Study Notes: What Makes a Minibinder Fit a TOPRIM Domain Surface

The surface this binder covers is a patchwork of helix faces and loops on the target, an OLD protein-like TOPRIM domain-containing protein from Actinomycetota. Small alanines form shallow, greasy patches, and charged side chains of both signs stand around them. The binder is a minibinder of 89 residues that meets this surface with two helices. The structures and the binding outcomes here are all computed; nothing has been tested at the bench.

Target sequence: MSVRTVVLVEGASDRAAVETLAARRGLDLAAVGAVVVTMGGAGGATRAIRAAVSQGAAVCGLYDVGEEGFVARALLRHGLAVAGTRAELAALGFHACDRDLEDELVRGLGVEGALAVVVQEGEGDRFRTFSGQPEWRGRPAAERLHRFWGTTAGRKERFGRALAAAAPVEPPPIAALLDHVAVGAGERTGGGA
Starting binder sequence: SRRARFMRAIIREIRAYIEVLRELREARREAMRRSRRSRRRRRGRRGRPRYYGGGDPRELLARFDYHAQVMMRRILRLLRRLLAMLRSS

Modelled complex:
């Protein structure tokens, strides 16, 4: 009997990015019994972990580094972690995005690559208008991009997908997460390809 | 290649478990230091000791030891898996 793996992420943009990068590396999440589930906000980690454990599923995921305390406490509470350190969380398959997914993606693409994605998605003029506002004109482009994507919920999800599709390399926390999922699937099937 | 990526992923997992063993050793030493401080306070104050981690210090240390054993078993399984992949190539 194969054990399902629940991959916990904060929201729809994280899910879109993880699914896109899994597809890009040829990892069929469904075929390995993995499903990406959103936690639905800062307070949802404990509930999401409990739900996964009660189904008998393995659990792993992504979290924003500022939420590490909540994730660690949830894992300690369920007896899945003992120390709750970042190293332990990573070994359990919980990887931090610093400061969040968008920053990880922009770090890999560079500002120029991220701007190209904005233009490709038809948002170049809107971003130029946003950037011309007095509050934003003097700020680094990465800050302006981050804010721009956060102004509309639909934009955030669309760009999570588009940035992941354009990424030249997998962001380190997502790469580690997907490796963890792949290795765990082999353990459940007796270690064979 | 896909095989090479998978072998690198296994190695990454092994390294992660080794790092956890290092962290658990340090956490275990800290728990021991806190246990010794708690015993001294009990002898000197007739009080109610405060156990680190919400329980009996001996139970906490046993949990660290159990978890370390789990990590060691995972490492061994992954090493055997690497060996099997090398033989099948």
């Amino acid at each position: 009997m194969s054990v399902r793996t629940v991959v916990l992420v904060e929201g729809a943009s994280d899910r879109a990015a993880v699914e896109t990068l899994a597809a890009r590396r040829g990892l069929d999440l469904a075929a390995v019994g993995a499903v990406v589930v959103t936690m639905g906000g800062a307070g949802g980690a404990t509930r999401a972990i409990r739900a996964a454990v009660s189904q008998g599923a393995a659990v792993c995921g992504l979290y924003d580094v500022g939420e590490e305390g909540f994730v660690a406490r949830a894992l300690l509470r369920h007896g899945l972690a003992v120390a709750g350190t970042r190293a332990e969380l990573a070994a359990l398959g919980f990887h931090a995005c610093d400061r969040d997914l968008e920053d990880e993606l922009v770090r890999g693409l560079g500002v120029e690559g991220a701007l190209a994605v904005v233009v490709q998605e038809g948002e170049g003029d809107r971003f130029r208008t946003f950037s011309g506002q007095p509050e934003w004109r003097g700020r680094p482009a990465a800050e302006r991009l981050h804010r721009f994507w956060g102004t509309t919920a639909g934009r955030k999800e669309r760009f999570g997908r588009a940035l992941a599709a354009a990424a030249p390399v997998e962001p380190p926390p997502i790469a580690a997460l997907l490796d963890h999922v792949a290795v765990g699937a082999g353990e459940r099937t007796g270690g064979g390809a | 290649s896909r095989r090479a990526r998978f072998m690198r992923a296994i190695i990454r997992e092994i390294r992660a478990y080794i790092e956890v063993l290092r962290e658990l050793r340090e956490a275990r030493r800290e728990a021991m230091r806190r246990s010794r401080r708690s015993r001294r306070r009990r002898r000197g104050r007739r009080g109610r000791p405060r156990y680190y981690g919400g329980g009996d210090p001996r139970e906490l240390l046993a949990r660290f030891d159990y978890h370390a054993q789990v990590m060691m078993r995972r490492i061994l399984r992954l090493l055997r898996r690497l060996l099997a992949m090398l033989r099948s190539s």

In the starting model, binder helix 1 runs past target residues R25, D179, H180, V183, A91 and A87. Its R12 pairs with D179, its E13 hydrogen-bonds to H180, and its A16 and Y17 rest against A91. Binder helix 2 places F64 against target V82 and points R77 and R81 at target E187. Each variant below changes the current lead, which at first is this starting design.

Problem: R12K/A16G/F64M changes three contact residues in the binder. R12 forms a salt bridge with target D179, A16 sits against A91, and F64 covers V82. If you try this variant, what outcome for binding do you anticipate?
Solution: A large decline, by prediction. The model no longer gives a trustworthy placement, so no new contacts can be read. All three mutations alter side chains that touch the target, but they come together and the loss cannot be pinned on one. The current lead is unchanged.

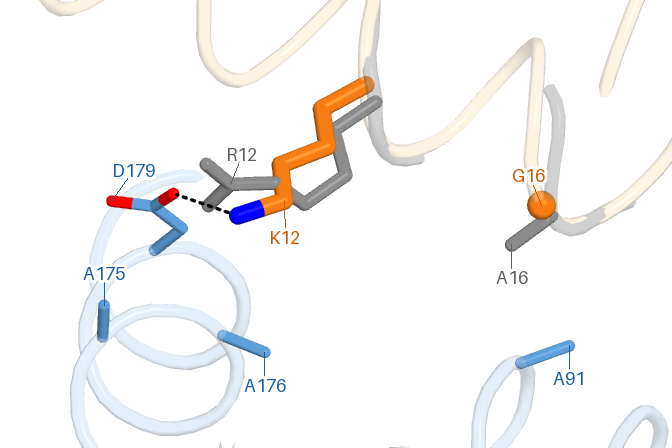
Close-up of R12K and A16G near target residues A91, A175, A176 and D179, with the old side chains gray, the new ones orange and the target's residues blue. These views use one predicted model apiece and draw its polar contacts as dashes; the discussion ignores those that don't recur across predictions.

Problem: A27T swaps a small helix 1 residue that has no steady contact with the target for a slightly larger, polar one. Quick question: does it make the binder bind the target better?
Solution: Yes, predicted binding goes up. T27 makes no steady contact either, and binder R5 loses its salt bridge with target E170, so the contacts do not explain the gain. A27T joins the current lead.

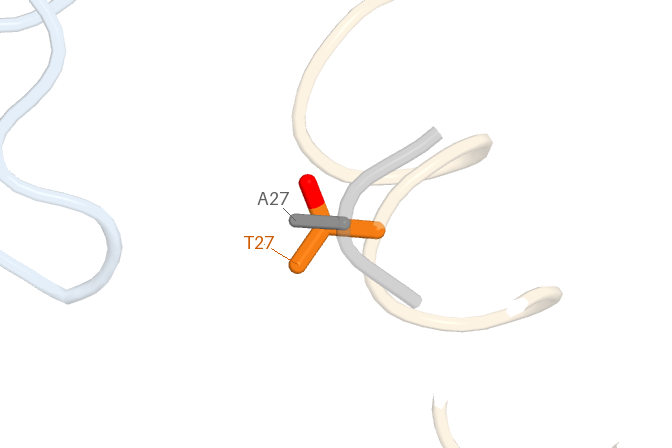
Close-up of A27T, where no target residue is near enough to be drawn.

Problem: E23S shortens a helix 1 side chain and removes its charge. E23 hydrogen-bonds to target T85. Please excuse the basic question, but what does this mutation do to affinity for the target?
Solution: It is predicted to reduce it greatly, and the binder's placement becomes unreliable. The likely reason is that serine is too short to replace glutamate's link to T85. The current lead keeps E23.

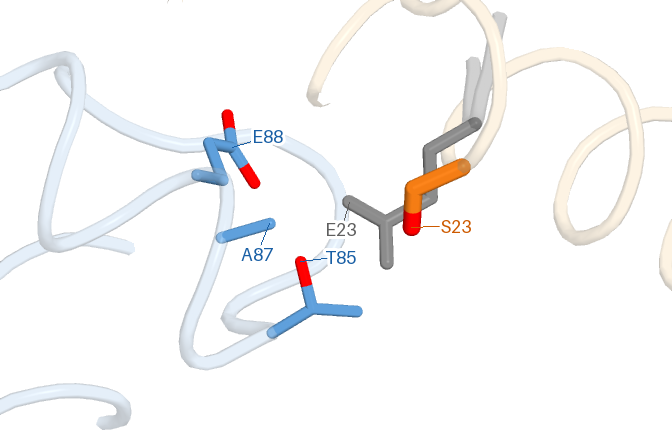
Close-up of E23S beside target residues T85, A87 and E88.

Problem: H67E puts an acid on helix 2, where H67 rests against target A81 and V82. Target E88, also an acid, is nearby. What outcome for binding would you anticipate?
Solution: An improvement, by prediction. E67 still lies against V82, but it now sits near the like-charged E88, which would not be expected to help. Elsewhere, binder R5 regains its salt bridge with E170. Whether that accounts for the gain is unclear. H67E is carried forward.

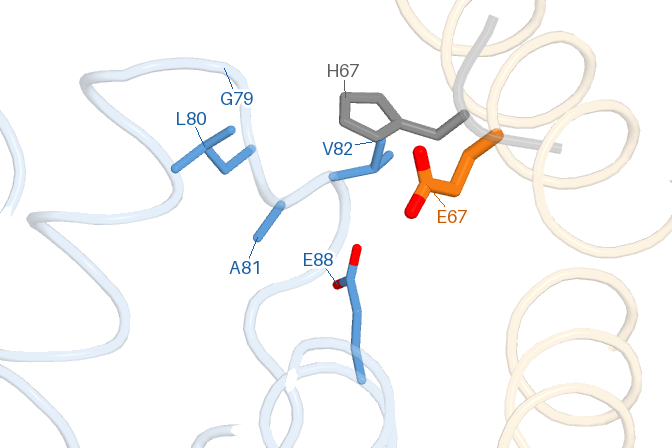
Close-up of H67E with target residues G79, L80, A81, V82 and E88.

Problem: A16L enlarges a small helix 1 residue that sits against target A91. Does the binder bind the target better with it?
Solution: No, it is predicted to bind worse. L16 touches both A90 and A91, and binder V20 gains contact with A87, yet the extra contact does not pay off. Perhaps the bulkier side chain crowds a close helix-to-helix fit. A16 stays in the current lead.

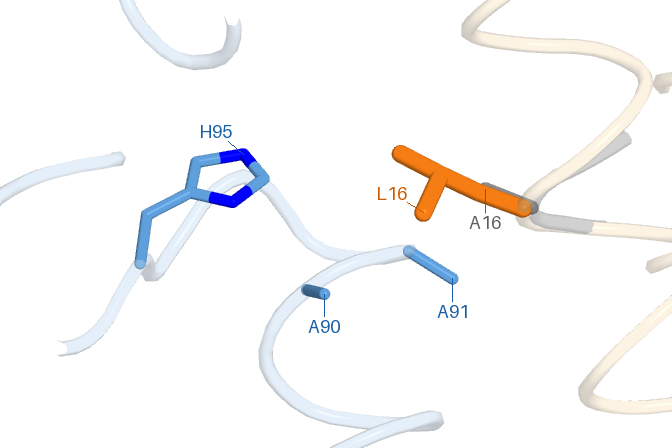
Close-up of A16L near target residues A90, A91 and H95.

Problem: R2H/I10L/Y17L makes three mutations on helix 1. R2 has no steady contact, I10 rests against target V183, and Y17 lies against A91. What does this variant do to affinity?
Solution: It leaves predicted affinity about where it was. L10 keeps the V183 contact, L17 only grazes A91, and H2 comes lightly near R25 and G26. Binder R74 also gains a salt bridge with E187. One plausible reading is that these swaps keep enough of the greasy contact to break even. None is carried forward.

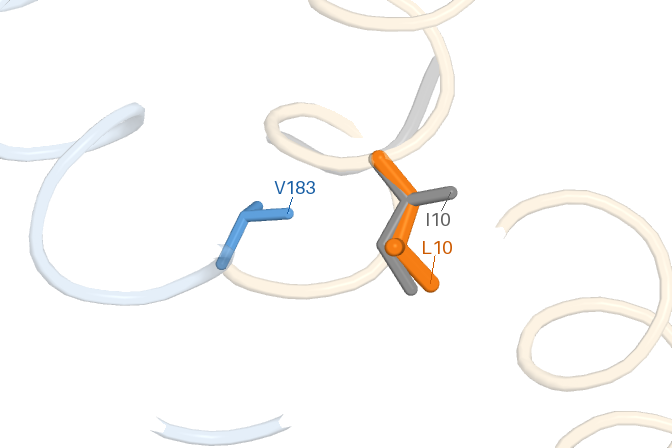
Close-up of I10L against target residue V183.

Problem: R2D reverses the charge near the start of helix 1, at a residue with no steady contact with the target. If you try it, what outcome do you expect?
Solution: Essentially no change, by prediction. D2 has no steady contact either, which probably explains why even a reversed charge matters little here. The current lead keeps R2.

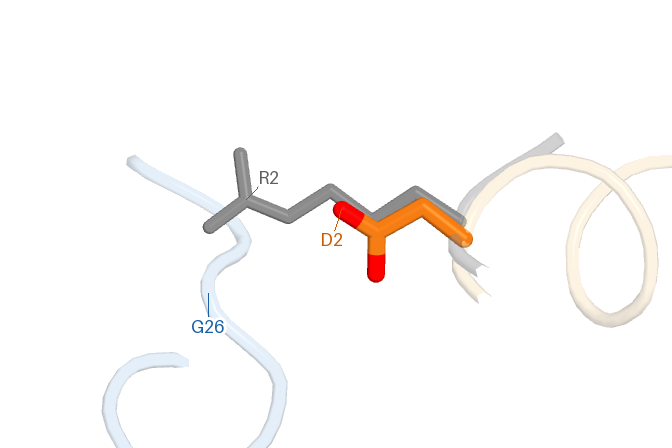
Close-up of R2D with target residue G26.

Problem: R5H replaces a long, charged helix 1 side chain. R5 lies along target R25, despite their like charges, and forms a salt bridge with E170. Quick question: does binding improve?
Solution: No, predicted binding is much worse, and the pose is no longer dependable. Histidine is shorter and mostly uncharged at neutral pH, so it probably cannot fill arginine's role. R5 is retained.

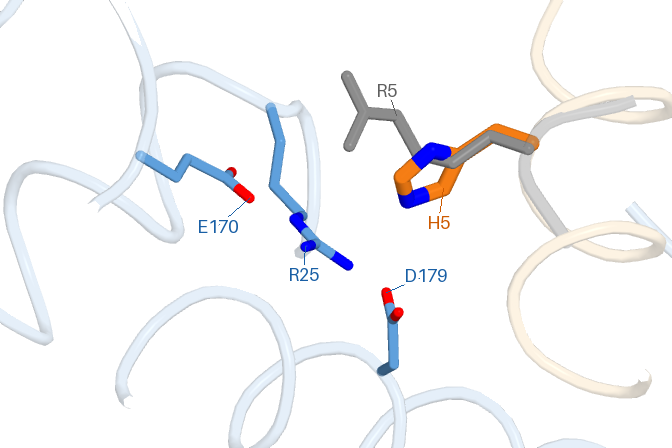
Close-up of R5H beside target residues R25, E170 and D179.

Problem: M71F places an aromatic ring on helix 2, where M71 has no steady contact with the target. What does this do to affinity?
Solution: It is predicted to raise it. F71 now rests against target A91 and L92, and binder V20 also touches A87. The likely reason is that the large, greasy ring covers greasy surface that was left open. M71F enters the current lead.

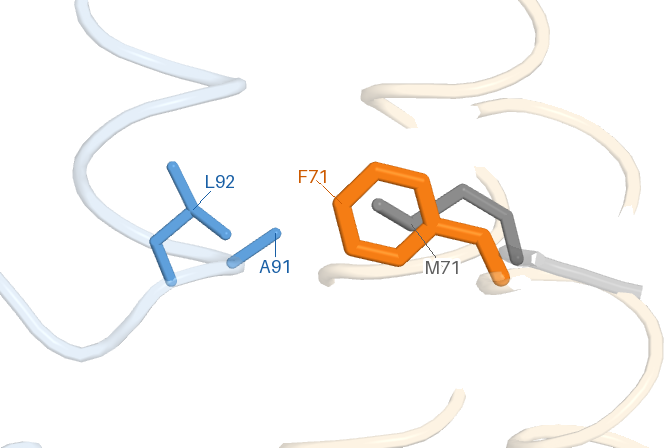
Close-up of M71F with target residues A91 and L92.

Problem: Y17W/L24H/R77Q spans both helices. Y17 lies against target A91, L24 lightly meets V82 and A83, and R77 forms a salt bridge with E187. What outcome for binding would you anticipate?
Solution: A large decline, by prediction, with no reliable placement to inspect. R77Q removes a positive charge that faces an acid, which may well hurt, but the variant does not separate it from the other two mutations. All three are dropped.

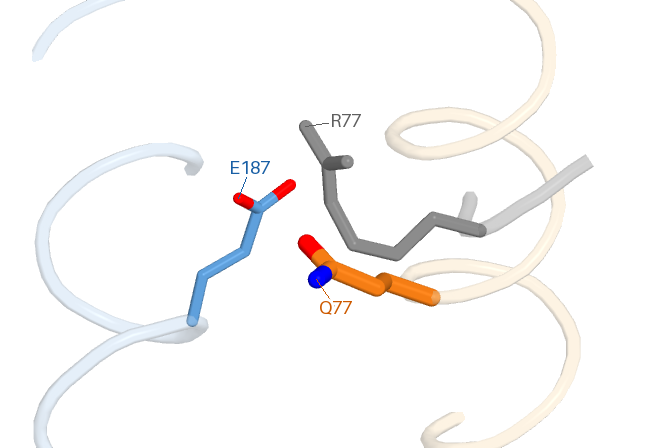
Close-up of R77Q near target residue E187, with the variant laid onto the earlier design's pose.

Problem: V20A/G47L/Y51V trims a helix 1 residue that touches target A87, E88 and A91, and changes two loop residues that have no steady contact. Does this variant make the binder bind better?
Solution: Yes, predicted binding goes up. A20 only brushes its old neighbors, while L47 and V51 still have no steady contact. Meanwhile binder F64 reaches A83, and E67 and F71 both come against E88. Perhaps the smaller A20 lets the helices settle closer, but the loop mutations could matter as much. All three are carried forward.

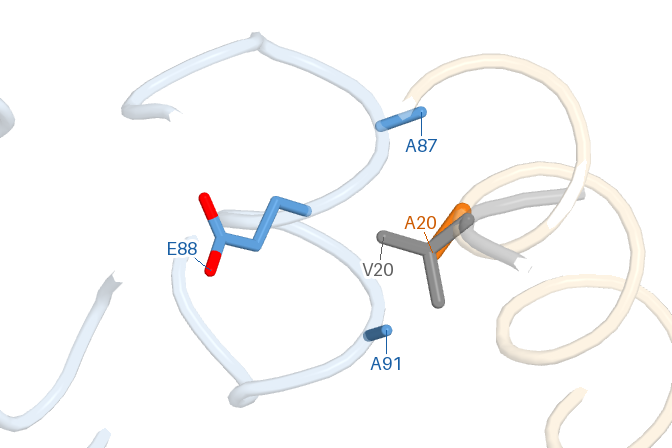
Close-up of V20A with target residues A87, E88 and A91.

Problem: Y17I tests position 17 alone, replacing the aromatic ring that lies against target A91 with a smaller greasy side chain. What does it do to affinity?
Solution: It leaves predicted affinity about the same. I17 only skims A91. Binder R81 loses its salt bridge with E187 while R74 gains one, an exchange that may help keep the balance. The current lead keeps Y17.

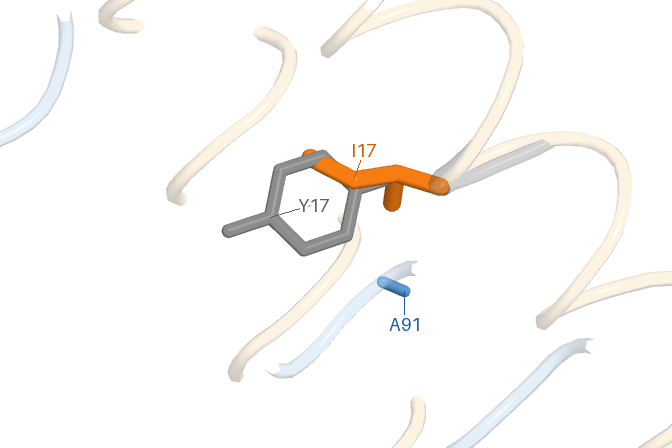
Close-up of Y17I beside target residue A91.

Problem: E23R reverses the charge at a helix 1 position where E23 hydrogen-bonds to target T85 and rests against A87. What outcome do you anticipate?
Solution: A large decline, by prediction, and the model cannot place the binder with confidence. Arginine is long, so reach alone is unlikely to be the trouble; losing the acidic group beside T85 is the likelier one. E23 stays.

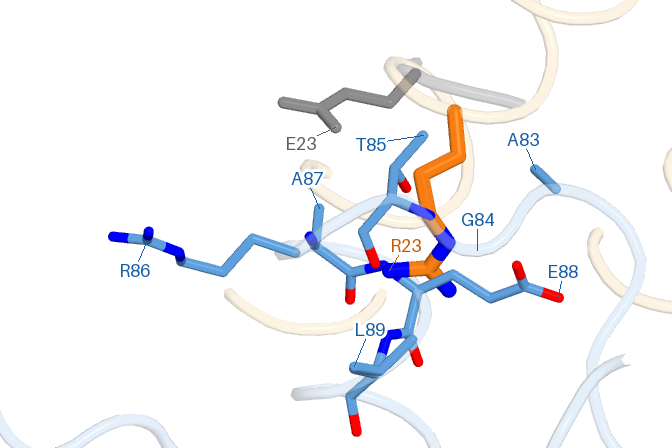
Close-up of E23R near target residues A83, G84, T85, R86, A87, E88 and L89, with the variant laid onto the earlier design's pose.

Problem: E13W puts a bulky aromatic on helix 1, where E13 hydrogen-bonds to target H180 and also touches V183. Quick question: is binding better?
Solution: No, it is predicted to be far worse, without a dependable pose. Tryptophan has no acidic group to offer H180, and its size may not suit the space. E13 remains.

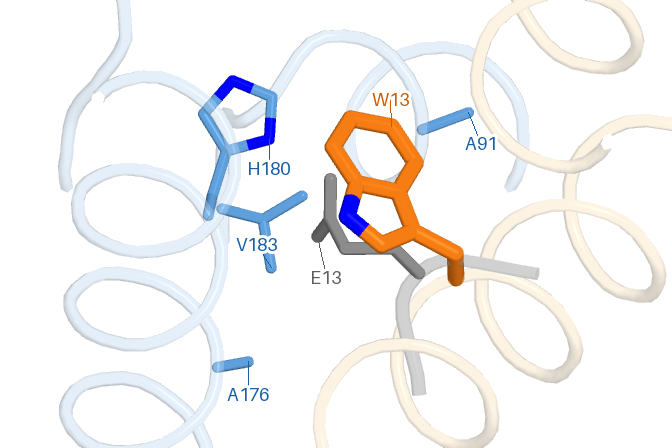
Close-up of E13W with target residues A91, A176, H180 and V183, with the variant laid onto the earlier design's pose.

Problem: E13H tries a smaller, polar ring at the same position, where E13 meets target H180 and V183. What does it do to affinity?
Solution: It is predicted to reduce it greatly, again with no trustworthy placement. Histidine is polar but not acidic, so the loss of glutamate's negative charge beside H180 is a reasonable suspect. The current lead stands.

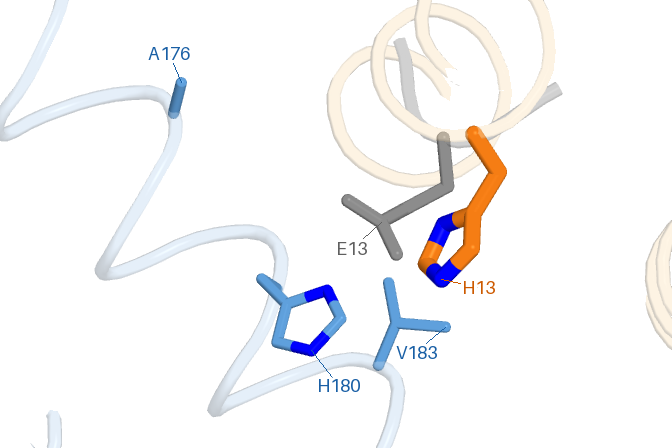
Close-up of E13H near target residues A176, H180 and V183, with the variant laid onto the earlier design's pose.

The overall best is therefore the lead that carries A27T, H67E, M71F, V20A, G47L and Y51V. It is predicted to bind far better than the starting design, and its modelled interface is confident.

Final binder sequence: SRRARFMRAIIREIRAYIEALRELRETRREAMRRSRRSRRRRRGRRLRPRVYGGGDPRELLARFDYEAQVFMRRILRLLRRLLAMLRSS

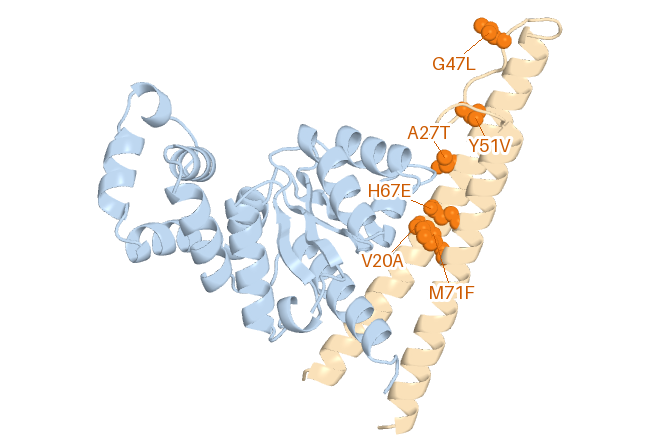
The whole final complex, with the target pale blue, the binder pale orange and the side chains that differ from the start shown as orange spheres.

What does this target want from a binder? On helix 1, the predictions favor an acid at position 13, beside target H180, and another at 23, beside T85; both replacements tried at each are heavily penalized. They also favor arginine at 5, along R25, over histidine. Position 16 does best small: leucine is worse alone, while glycine was tried only within a failing trio. Position 17 tolerates isoleucine in place of tyrosine, and position 2 tolerates a change of charge.

On helix 2, a large aromatic at 71 is favored against A91 and L92, and glutamate at 67 is favored over histidine for reasons the contacts leave open. R12 facing D179, and R77 and R81 facing E187, make sensible charge pairs worth keeping, though no mutation tests any of them alone. The gain from V20A/G47L/Y51V belongs to the group. Above all, avoid removing the acids at 13 and 23, or adding bulk at 16 merely to gain contact.